Scientist: The target is an SH3 domain-containing protein from the Rhizobium/Agrobacterium group, and its site mixes tryptophans with acidic residues. How does a small binder cover those greasy rings while satisfying the charges beside them?

The target sequence is MTTSWRVIADWQASYPDPIRLAKGEPLALSGRTDLWEGHLWLWARDREGREGWVPDTLVDHGSGGPVAAFDYCAMELTCRQDEVLSGGRQLNGWIWCRAAGGAEGCVPAAHLAAVAPAQMPPPSP

The starting minibinder, 87 residues long, is QFSFDVDAVPWGDELSSADRRRIYRALKELWERVKREIPEPSAELREVLSQARNFLTKLANGRHPPPAEIRRELRRLIEELERALER

The two are predicted to dock like this:
């Protein structure tokens, strides 16, 4: 499922090699947490040693220790105001987006506004 | 009239959520004041305002930078924004 998003404020990606996990992959939790505006984040390390904040819902606790409940990548997408992106899944205030040129990554939802397909302006000649 | 003292923050290995929120509010107030008082900013100031907006967003969610990076960037942004108001 995808939605068109208009960028309402520029975003500059900060990290070239962020944490990423495949579903079922073990991860290490430091015990550090952060809660801001109802979104809970956990400090984690993937098996390549990359560290970062992950959404709490990523973690599936089991008898063998915590694993990723789904595929997750913290890669961010640099984008400029008025650019239109396609995106679907929102996690903890971030939306995974795809730009027209094919680049993908998370963009903060606060920098996006939903665009209804029937109300999108036509491309300029 | 902006009076936030970056060096008064208890910088260490971790920054408390309360201190992060205090930093957020201080920078947002300054950012909003600059936008209000300088409605036609130069290209240079527009870039600083955009950088400040990005930084505010980073502070306002769990993907925030480590404290040393926050300290450095906060000082730079405050200095740039205060300089704009003094012209």
């Amino acid at each position: 499922m995808t939605t068109s998003w208009r960028v309402i404020a520029d975003w500059q990606a900060s990290y070239p090699d962020p944490i990423r996990l495949a579903k079922g992959e073990p991860l290490a939790l430091s015990g550090r947490t952060d809660l801001w505006e109802g979104h809970l984040w956990l400090w984690a390390r993937d098996r390549e040693g990359r560290e970062g904040w992950v959404p709490d819902t990523l973690v599936d606790h089991g008898s063998g220790g915590p694993v990723a409940a789904f595929d997750y990548c913290a890669m961010e997408l640099t984008c400029r105001q008025d650019e239109v992106l396609s995106g679907g899944r929102q996690l903890n205030g971030w939306i995974w987006c795809r730009a027209a040129g094919g680049a993908e990554g998370c963009v903060p939802a606060a920098h996006l506004a939903a665009v209804a397909p029937a109300q999108m302006p036509p491309p300029s000649p | 009239q902006f009076s936030f003292d970056v060096d008064a923050v208890p910088w260490g290995d971790e920054l408390s959520s309360a201190d992060r929120r205090r930093i957020y509010r201080a920078l947002k107030e300054l950012w909003e004041r600059v936008k209000r008082e300088i409605p036609e900013p130069s290209a240079e100031l527009r870039e600083v305002l955009s950088q400040a907006r990005n930084f505010l967003t980073k502070l306002a969610n769990g993907r925030h930078p480590p404290p040393a990076e926050i300290r450095r960037e906060l000082r730079r942004l405050i200095e740039e924004l205060e300089r704009a108001l003094e012209r």

Colleague: We can compare replacements in the binder, judging each against the working design, the best so far. All structures and binding effects here are computed from a model's view of the interface, not measured.

Scientist: Take phenylalanine in place of Arg21 with aspartate in place of Gly62. Arg21, in the first helix, lies against target Trp36 and hydrogen-bonds to the backbone of target Leu35. Gly62, in a loop, bonds through its backbone to target Trp53.

Colleague: That design ranks far lower, and the model cannot place it reliably. Aspartate may be unwelcome near target Asp34, but either replacement could be responsible.

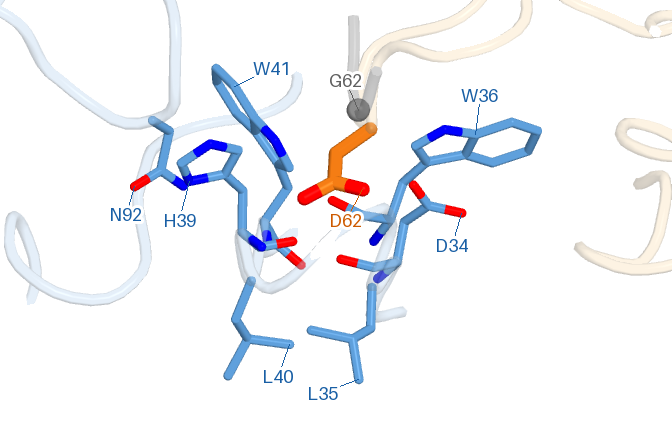
Aspartate in place of Gly62, overlaid on the earlier pose near target Asp34, Trp36 and Trp41, with old side chain gray, new orange and target blue. Here and below, any dashes link polar atoms that lie close in one sampled model; only those that persist from model to model count as bonds in the text.

Scientist: What about leucine in place of Ala60? This second-helix alanine touches target Trp36 and makes a backbone hydrogen bond to it.

Colleague: Predicted binding is reduced. Leucine keeps both interactions, but binder Arg20 loses its contact with that tryptophan. The branched side chain may disturb how its neighbours fit around the ring.

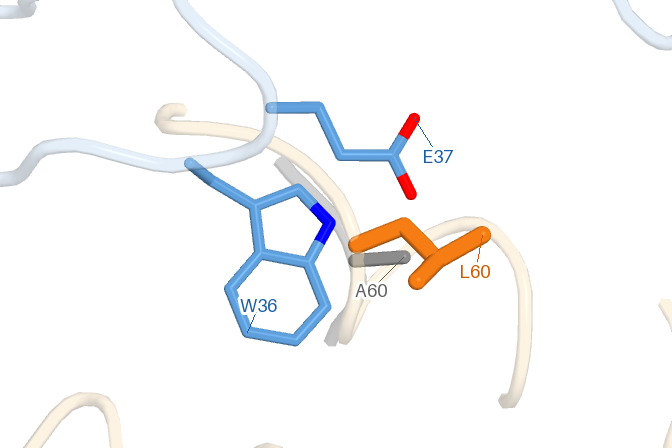
Leucine in place of Ala60, beside target Trp36 and Glu37.

Scientist: And glutamate in place of Ser17, a first-helix residue that just grazes target Asp34 and Trp36?

Colleague: It ranks about the same. Glutamate only brushes target Leu35 and Trp36, and binder Arg21 loses its bond to the target backbone, apparently at little cost. The starting sequence remains the working design.

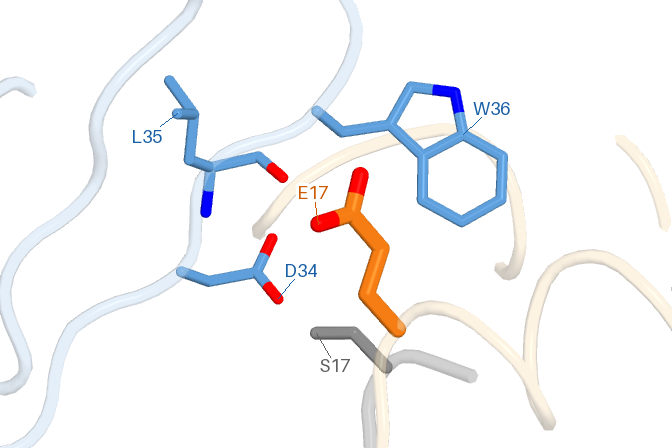
Glutamate in place of Ser17, near target Asp34, Leu35 and Trp36.

Scientist: Suppose we have glutamate in place of Lys28 and serine in place of Asn61. Lys28, in the first helix, has no lasting target contact, while loop residue Asn61 rests on target Trp94 and hydrogen-bonds to it.

Colleague: That is a predicted gain, and both replacements enter the working design. Serine still rests on the ring, without the hydrogen bond. New bonds join binder Ser17 to the backbone of target Leu35, the backbone of binder Arg63 to target Tyr15, and binder His64 to target Asp34. Meanwhile, binder Arg21 loses its bond to target Leu35, and binder Arg53 and Arg63 come off target Ala9 and Trp41, respectively. Perhaps the smaller serine lets the loop resettle, though its effect cannot be separated from the glutamate's.

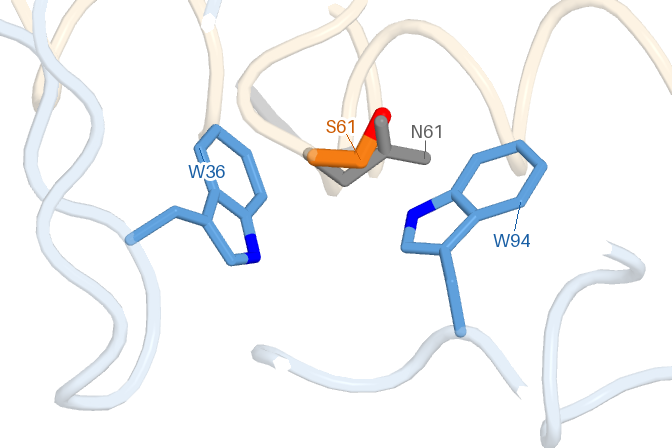
Serine in place of Asn61, with target Trp36 and Trp94.

Scientist: How about asparagine in place of Arg21 with aspartate in place of Asn54? Arg21 still touches target Trp36. Asn54, in the second helix, lies on target Trp11 and hydrogen-bonds to the target backbone at Asp10 and Gln12.

Colleague: The design is predicted to bind much more weakly, with no dependable bound arrangement. Aspartate lacks asparagine's hydrogen-bond donor and brings negative charge near target Asp10. That could explain it, although losing the arginine may also matter.

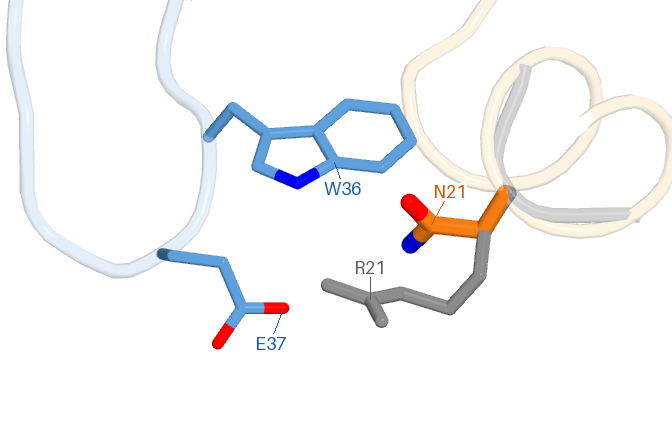
Asparagine in place of Arg21, superimposed on the earlier pose beside target Trp36 and Glu37.

Scientist: Consider tyrosine in place of Leu59 and lysine in place of Arg63. Leu59, in the second helix, skims target Trp36. Loop residue Arg63 forms a salt bridge with target Glu76, leans on target Trp94, and hydrogen-bonds with target Tyr15 and Ala74.

Colleague: A large predicted loss follows, and the binder's position becomes uncertain. Lysine keeps the charge but lacks arginine's flat end, which may suit this aromatic pocket. The tyrosine could equally be at fault.

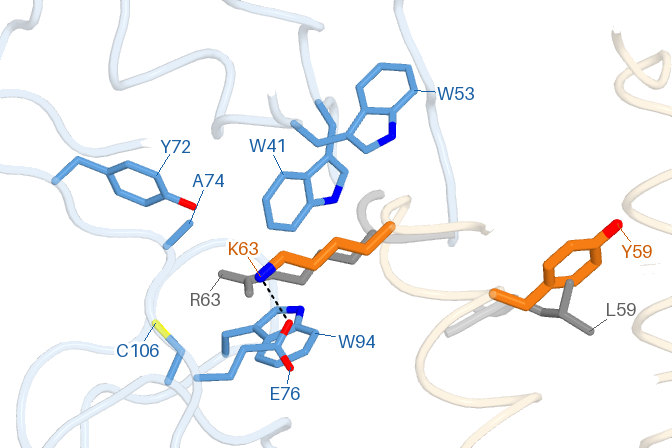
Lysine in place of Arg63 and tyrosine in place of Leu59, with target Trp41, Tyr72, Glu76 and Trp94.

Scientist: What does arginine in place of Lys58 do? That second-helix lysine lies against target Trp11 and hydrogen-bonds to target Ser14.

Colleague: It ranks far higher and becomes the working design. Arginine stays against target Trp11, bonds to the backbone of target Gln12 and forms a salt bridge with target Glu76. Its longer reach and broad charged end probably let it serve ring, backbone and acid together. Elsewhere, binder Arg63 gains contact with target Cys106, while binder Ser17 and Gly62 lose their hydrogen bonds to the target.

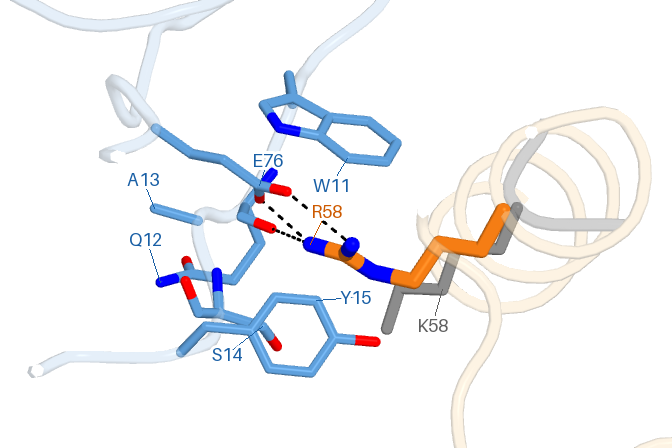
Arginine in place of Lys58, among target Trp11, Gln12, Ser14 and Glu76.

Scientist: And alanine in place of Asp19, a first-helix residue with no regular partner on the target?

Colleague: Predicted binding is essentially unchanged, so it is not kept. Alanine finds no partner either, suggesting that this charge matters little to the interface.

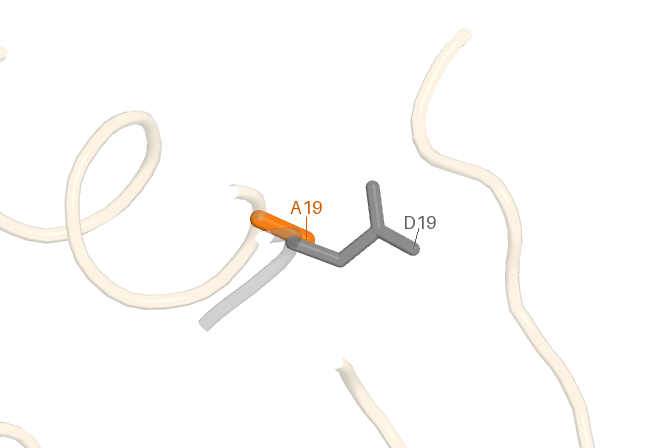
Alanine in place of Asp19, with no target residue near enough to show.

Scientist: What of isoleucine in place of both Asn54 and Ala60? The asparagine bonds to the target backbone while touching target Trp11, and the alanine sits on target Trp36.

Colleague: This design ranks lower. Binder Ile54 contacts target Asp10 and Trp11 but cannot supply those hydrogen bonds. Binder Ile60 touches target Trp36 and makes a backbone bond to it. Binder Ser17 and Ser50 pick up contacts, while binder Arg63 fits less closely against target Glu76. The missing amide and branching at position 60 are both plausible causes.

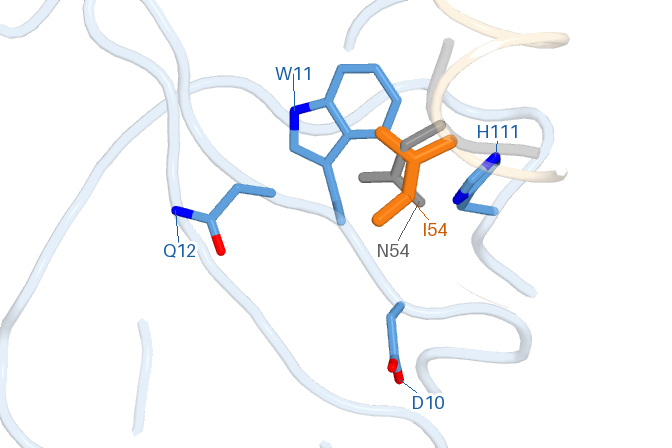
Isoleucine in place of Asn54, near target Asp10, Trp11, Gln12 and His111.

Scientist: Now take isoleucine in place of Val9, in a loop off the interface, with lysine in place of Ala60, against target Trp36.

Colleague: There is no clear predicted gain or loss, and neither is retained. The isoleucine stays out of contact. Lysine keeps the ring contact and adds a salt bridge to target Glu37, perhaps worth little because water competes for both charges. A long, flexible side chain seems tolerable here.

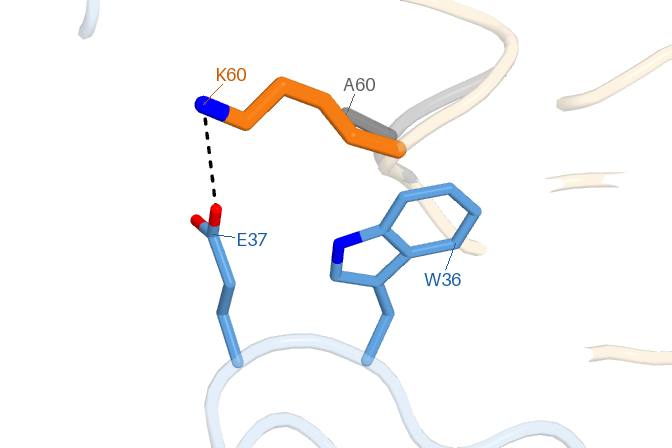
Lysine in place of Ala60, beside target Trp36 and Glu37.

Scientist: What happens with methionine in place of Gly62 and leucine in place of Pro65? In this loop, the glycine now only grazes target Asp34, Trp41 and Trp53, and the proline brushes target Tyr15.

Colleague: Predicted binding is greatly reduced. Methionine presses against the residues that glycine grazed and binder Ala60 regains its backbone bond to target Trp36, while leucine makes no stable contact. The contacts alone do not explain the loss. The loop's shape may depend on glycine's flexibility, proline's rigidity, or both.

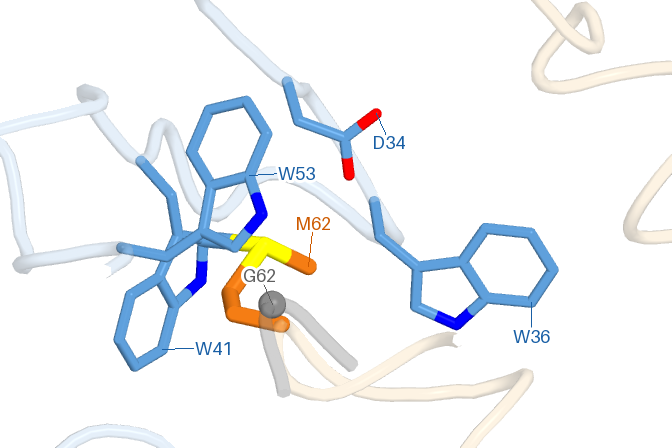
Methionine in place of Gly62, with target Asp34, Trp36, Trp41 and Trp53.

Scientist: And aspartate in place of Glu14 with glycine in place of Ala60? Glu14 reaches from a loop to pair with target Arg32, and Ala60 touches target Trp36.

Colleague: It ranks about level with the working design, which stays as it is. Aspartate preserves the salt bridge. Glycine gives up packing against the tryptophan but bonds to it through the backbone, so alanine's methyl group appears dispensable.

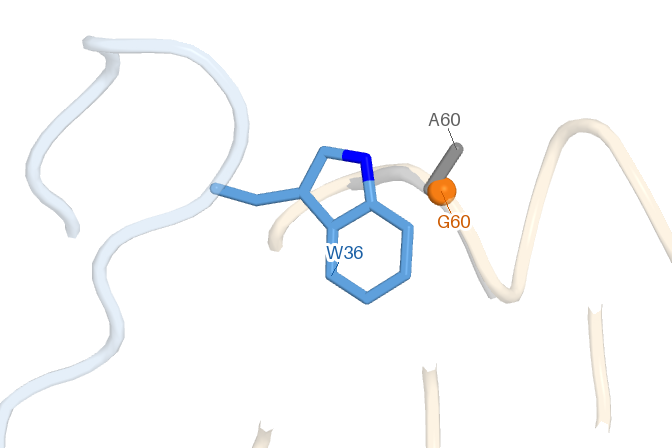
Glycine in place of Ala60, next to target Trp36.

Scientist: How does arginine in place of Leu59 fare with lysine in place of Arg63? Leu59 hardly reaches target Trp36, whereas Arg63 now engages the target's Tyr15, Tyr72, Ala74, Glu76, Trp94 and Cys106.

Colleague: It ranks far lower, with no trustworthy placement. Both designs with this lysine also replace binder Leu59, so the cause could be a poorly filled pocket or the loss of a leucine that supports the binder's own fold.

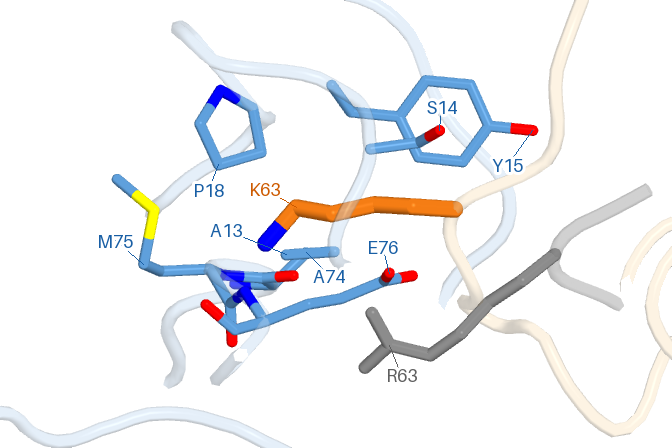
Lysine in place of Arg63, laid onto the earlier pose near target Tyr15, Ala74 and Glu76.

Scientist: What about phenylalanine in place of Arg63 alone, given those same contacts, including the salt bridge to target Glu76?

Colleague: Predicted binding is about unchanged, and arginine stays. Phenylalanine keeps the backbone bond to target Tyr15 and nestles among the target's Tyr15, Trp41, Ala74, Glu76, Trp94 and Cys106. Ring packing seems to offset the lost salt bridge and side-chain hydrogen bonds, so a flat shape may matter more than charge.

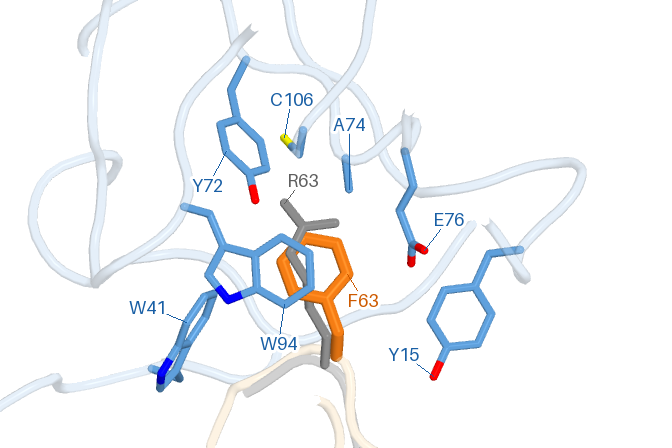
Phenylalanine in place of Arg63, among target Tyr15, Trp41, Glu76 and Trp94.

Scientist: And phenylalanine in place of Leu77, in the third helix, which has no consistent target contact?

Colleague: The ranking hardly moves, and leucine is kept. The new ring does not engage the target. Binder Arg63 loses its hydrogen bond to target Tyr72, which suggests that bond contributes little.

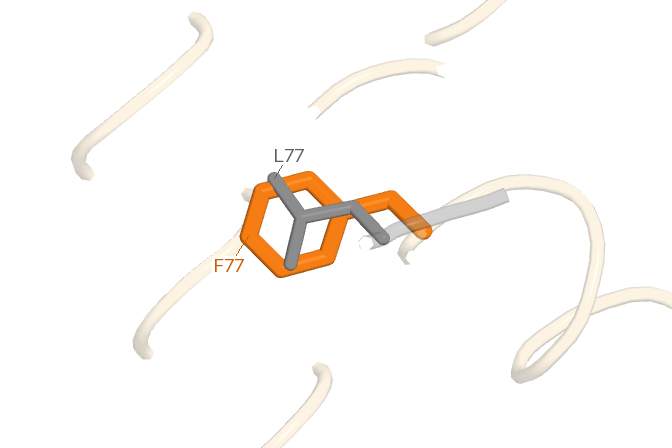
Phenylalanine in place of Leu77, with no target residue within drawing range.

Scientist: Does arginine in place of Glu79 matter? That third-helix glutamate also lies off the interface.

Colleague: It is predicted to bind about as tightly and is not adopted. Arginine finds no lasting partner, so the reversed charge is probably too remote from the target's acids.

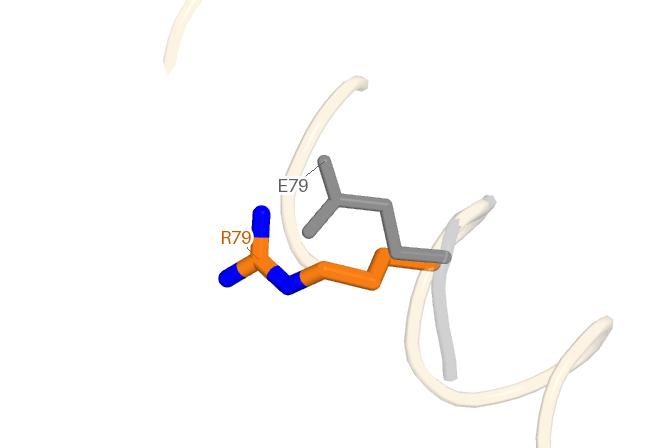
Arginine in place of Glu79, with no target residue nearby.

Scientist: What about alanine in place of Val34, a first-helix residue without a stable target contact?

Colleague: That ranks much the same, so valine remains. Alanine also stays clear of the target, and the modelled binder seems to tolerate the smaller side chain.

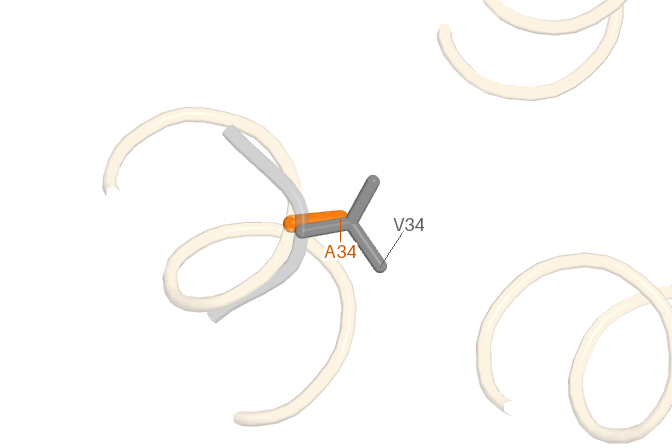
Alanine in place of Val34, with the target too distant to draw.

Scientist: And arginine in place of Glu82, in the third helix, where the glutamate has no hold on the target?

Colleague: Predicted binding is effectively unchanged, and the replacement is left out. Arginine makes no persistent contact either, which likely explains its lack of effect.

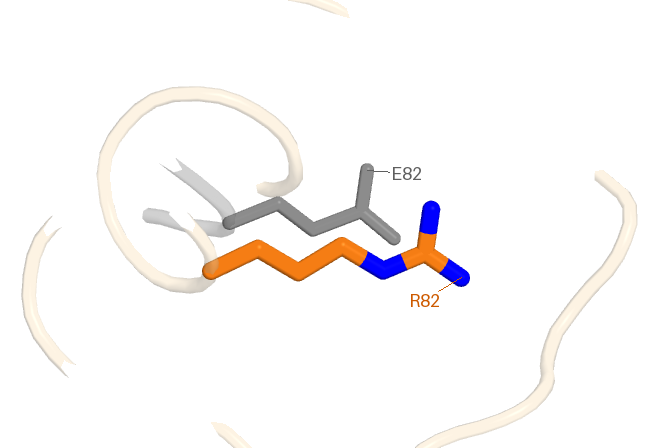
Arginine in place of Glu82, with no target residue in view.

Scientist: Which design comes out best overall?

Colleague: The one with glutamate in place of Lys28, arginine in place of Lys58 and serine in place of Asn61. It ranks far higher than the start, and its interface is confidently predicted.

Its sequence is QFSFDVDAVPWGDELSSADRRRIYRALEELWERVKREIPEPSAELREVLSQARNFLTRLASGRHPPPAEIRRELRRLIEELERALER

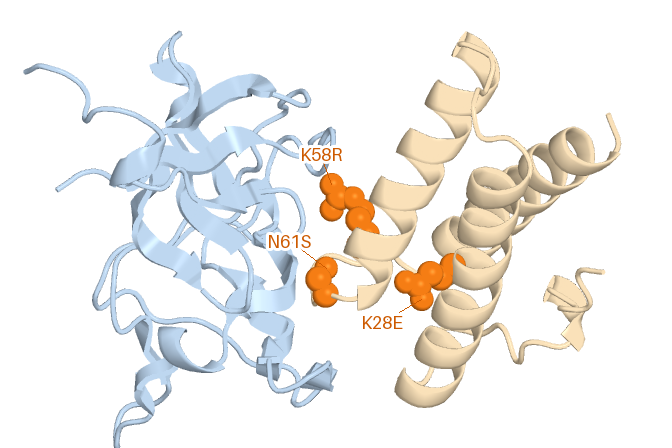
The whole final complex, with the target pale blue, the binder pale orange and side chains that differ from the start as orange spheres.

Scientist: So what does this target want from a binder?

Colleague: The predictions favor side chains that cover a tryptophan while bonding to the polar groups around it. Binder Arg58 is the clearest case, joining target Trp11, the neighbouring backbone and target Glu76. Binder Asn54 offers an amide to that same stretch of backbone, and binder Thr57, never varied, contacts target Trp11, Pro108 and His111. The binder's Arg20, Arg21, Tyr24 and Ala60 surround target Trp36, with Arg20 also pairing with target Asp34. Either acid at binder position 14 can pair with target Arg32.

In the binder's loop, the predictions favor a flat-ended side chain at 63, arginine or phenylalanine, with Ser61 against target Trp94 and His64 against target Trp53. They disfavor leucine at binder position 60, and possibly isoleucine. They also caution against replacing the binder's Arg21, Asn54, Leu59, Gly62 or Pro65, or putting lysine at 63, although those warnings all come from paired replacements. Single replacements away from the interface bring no predicted gain.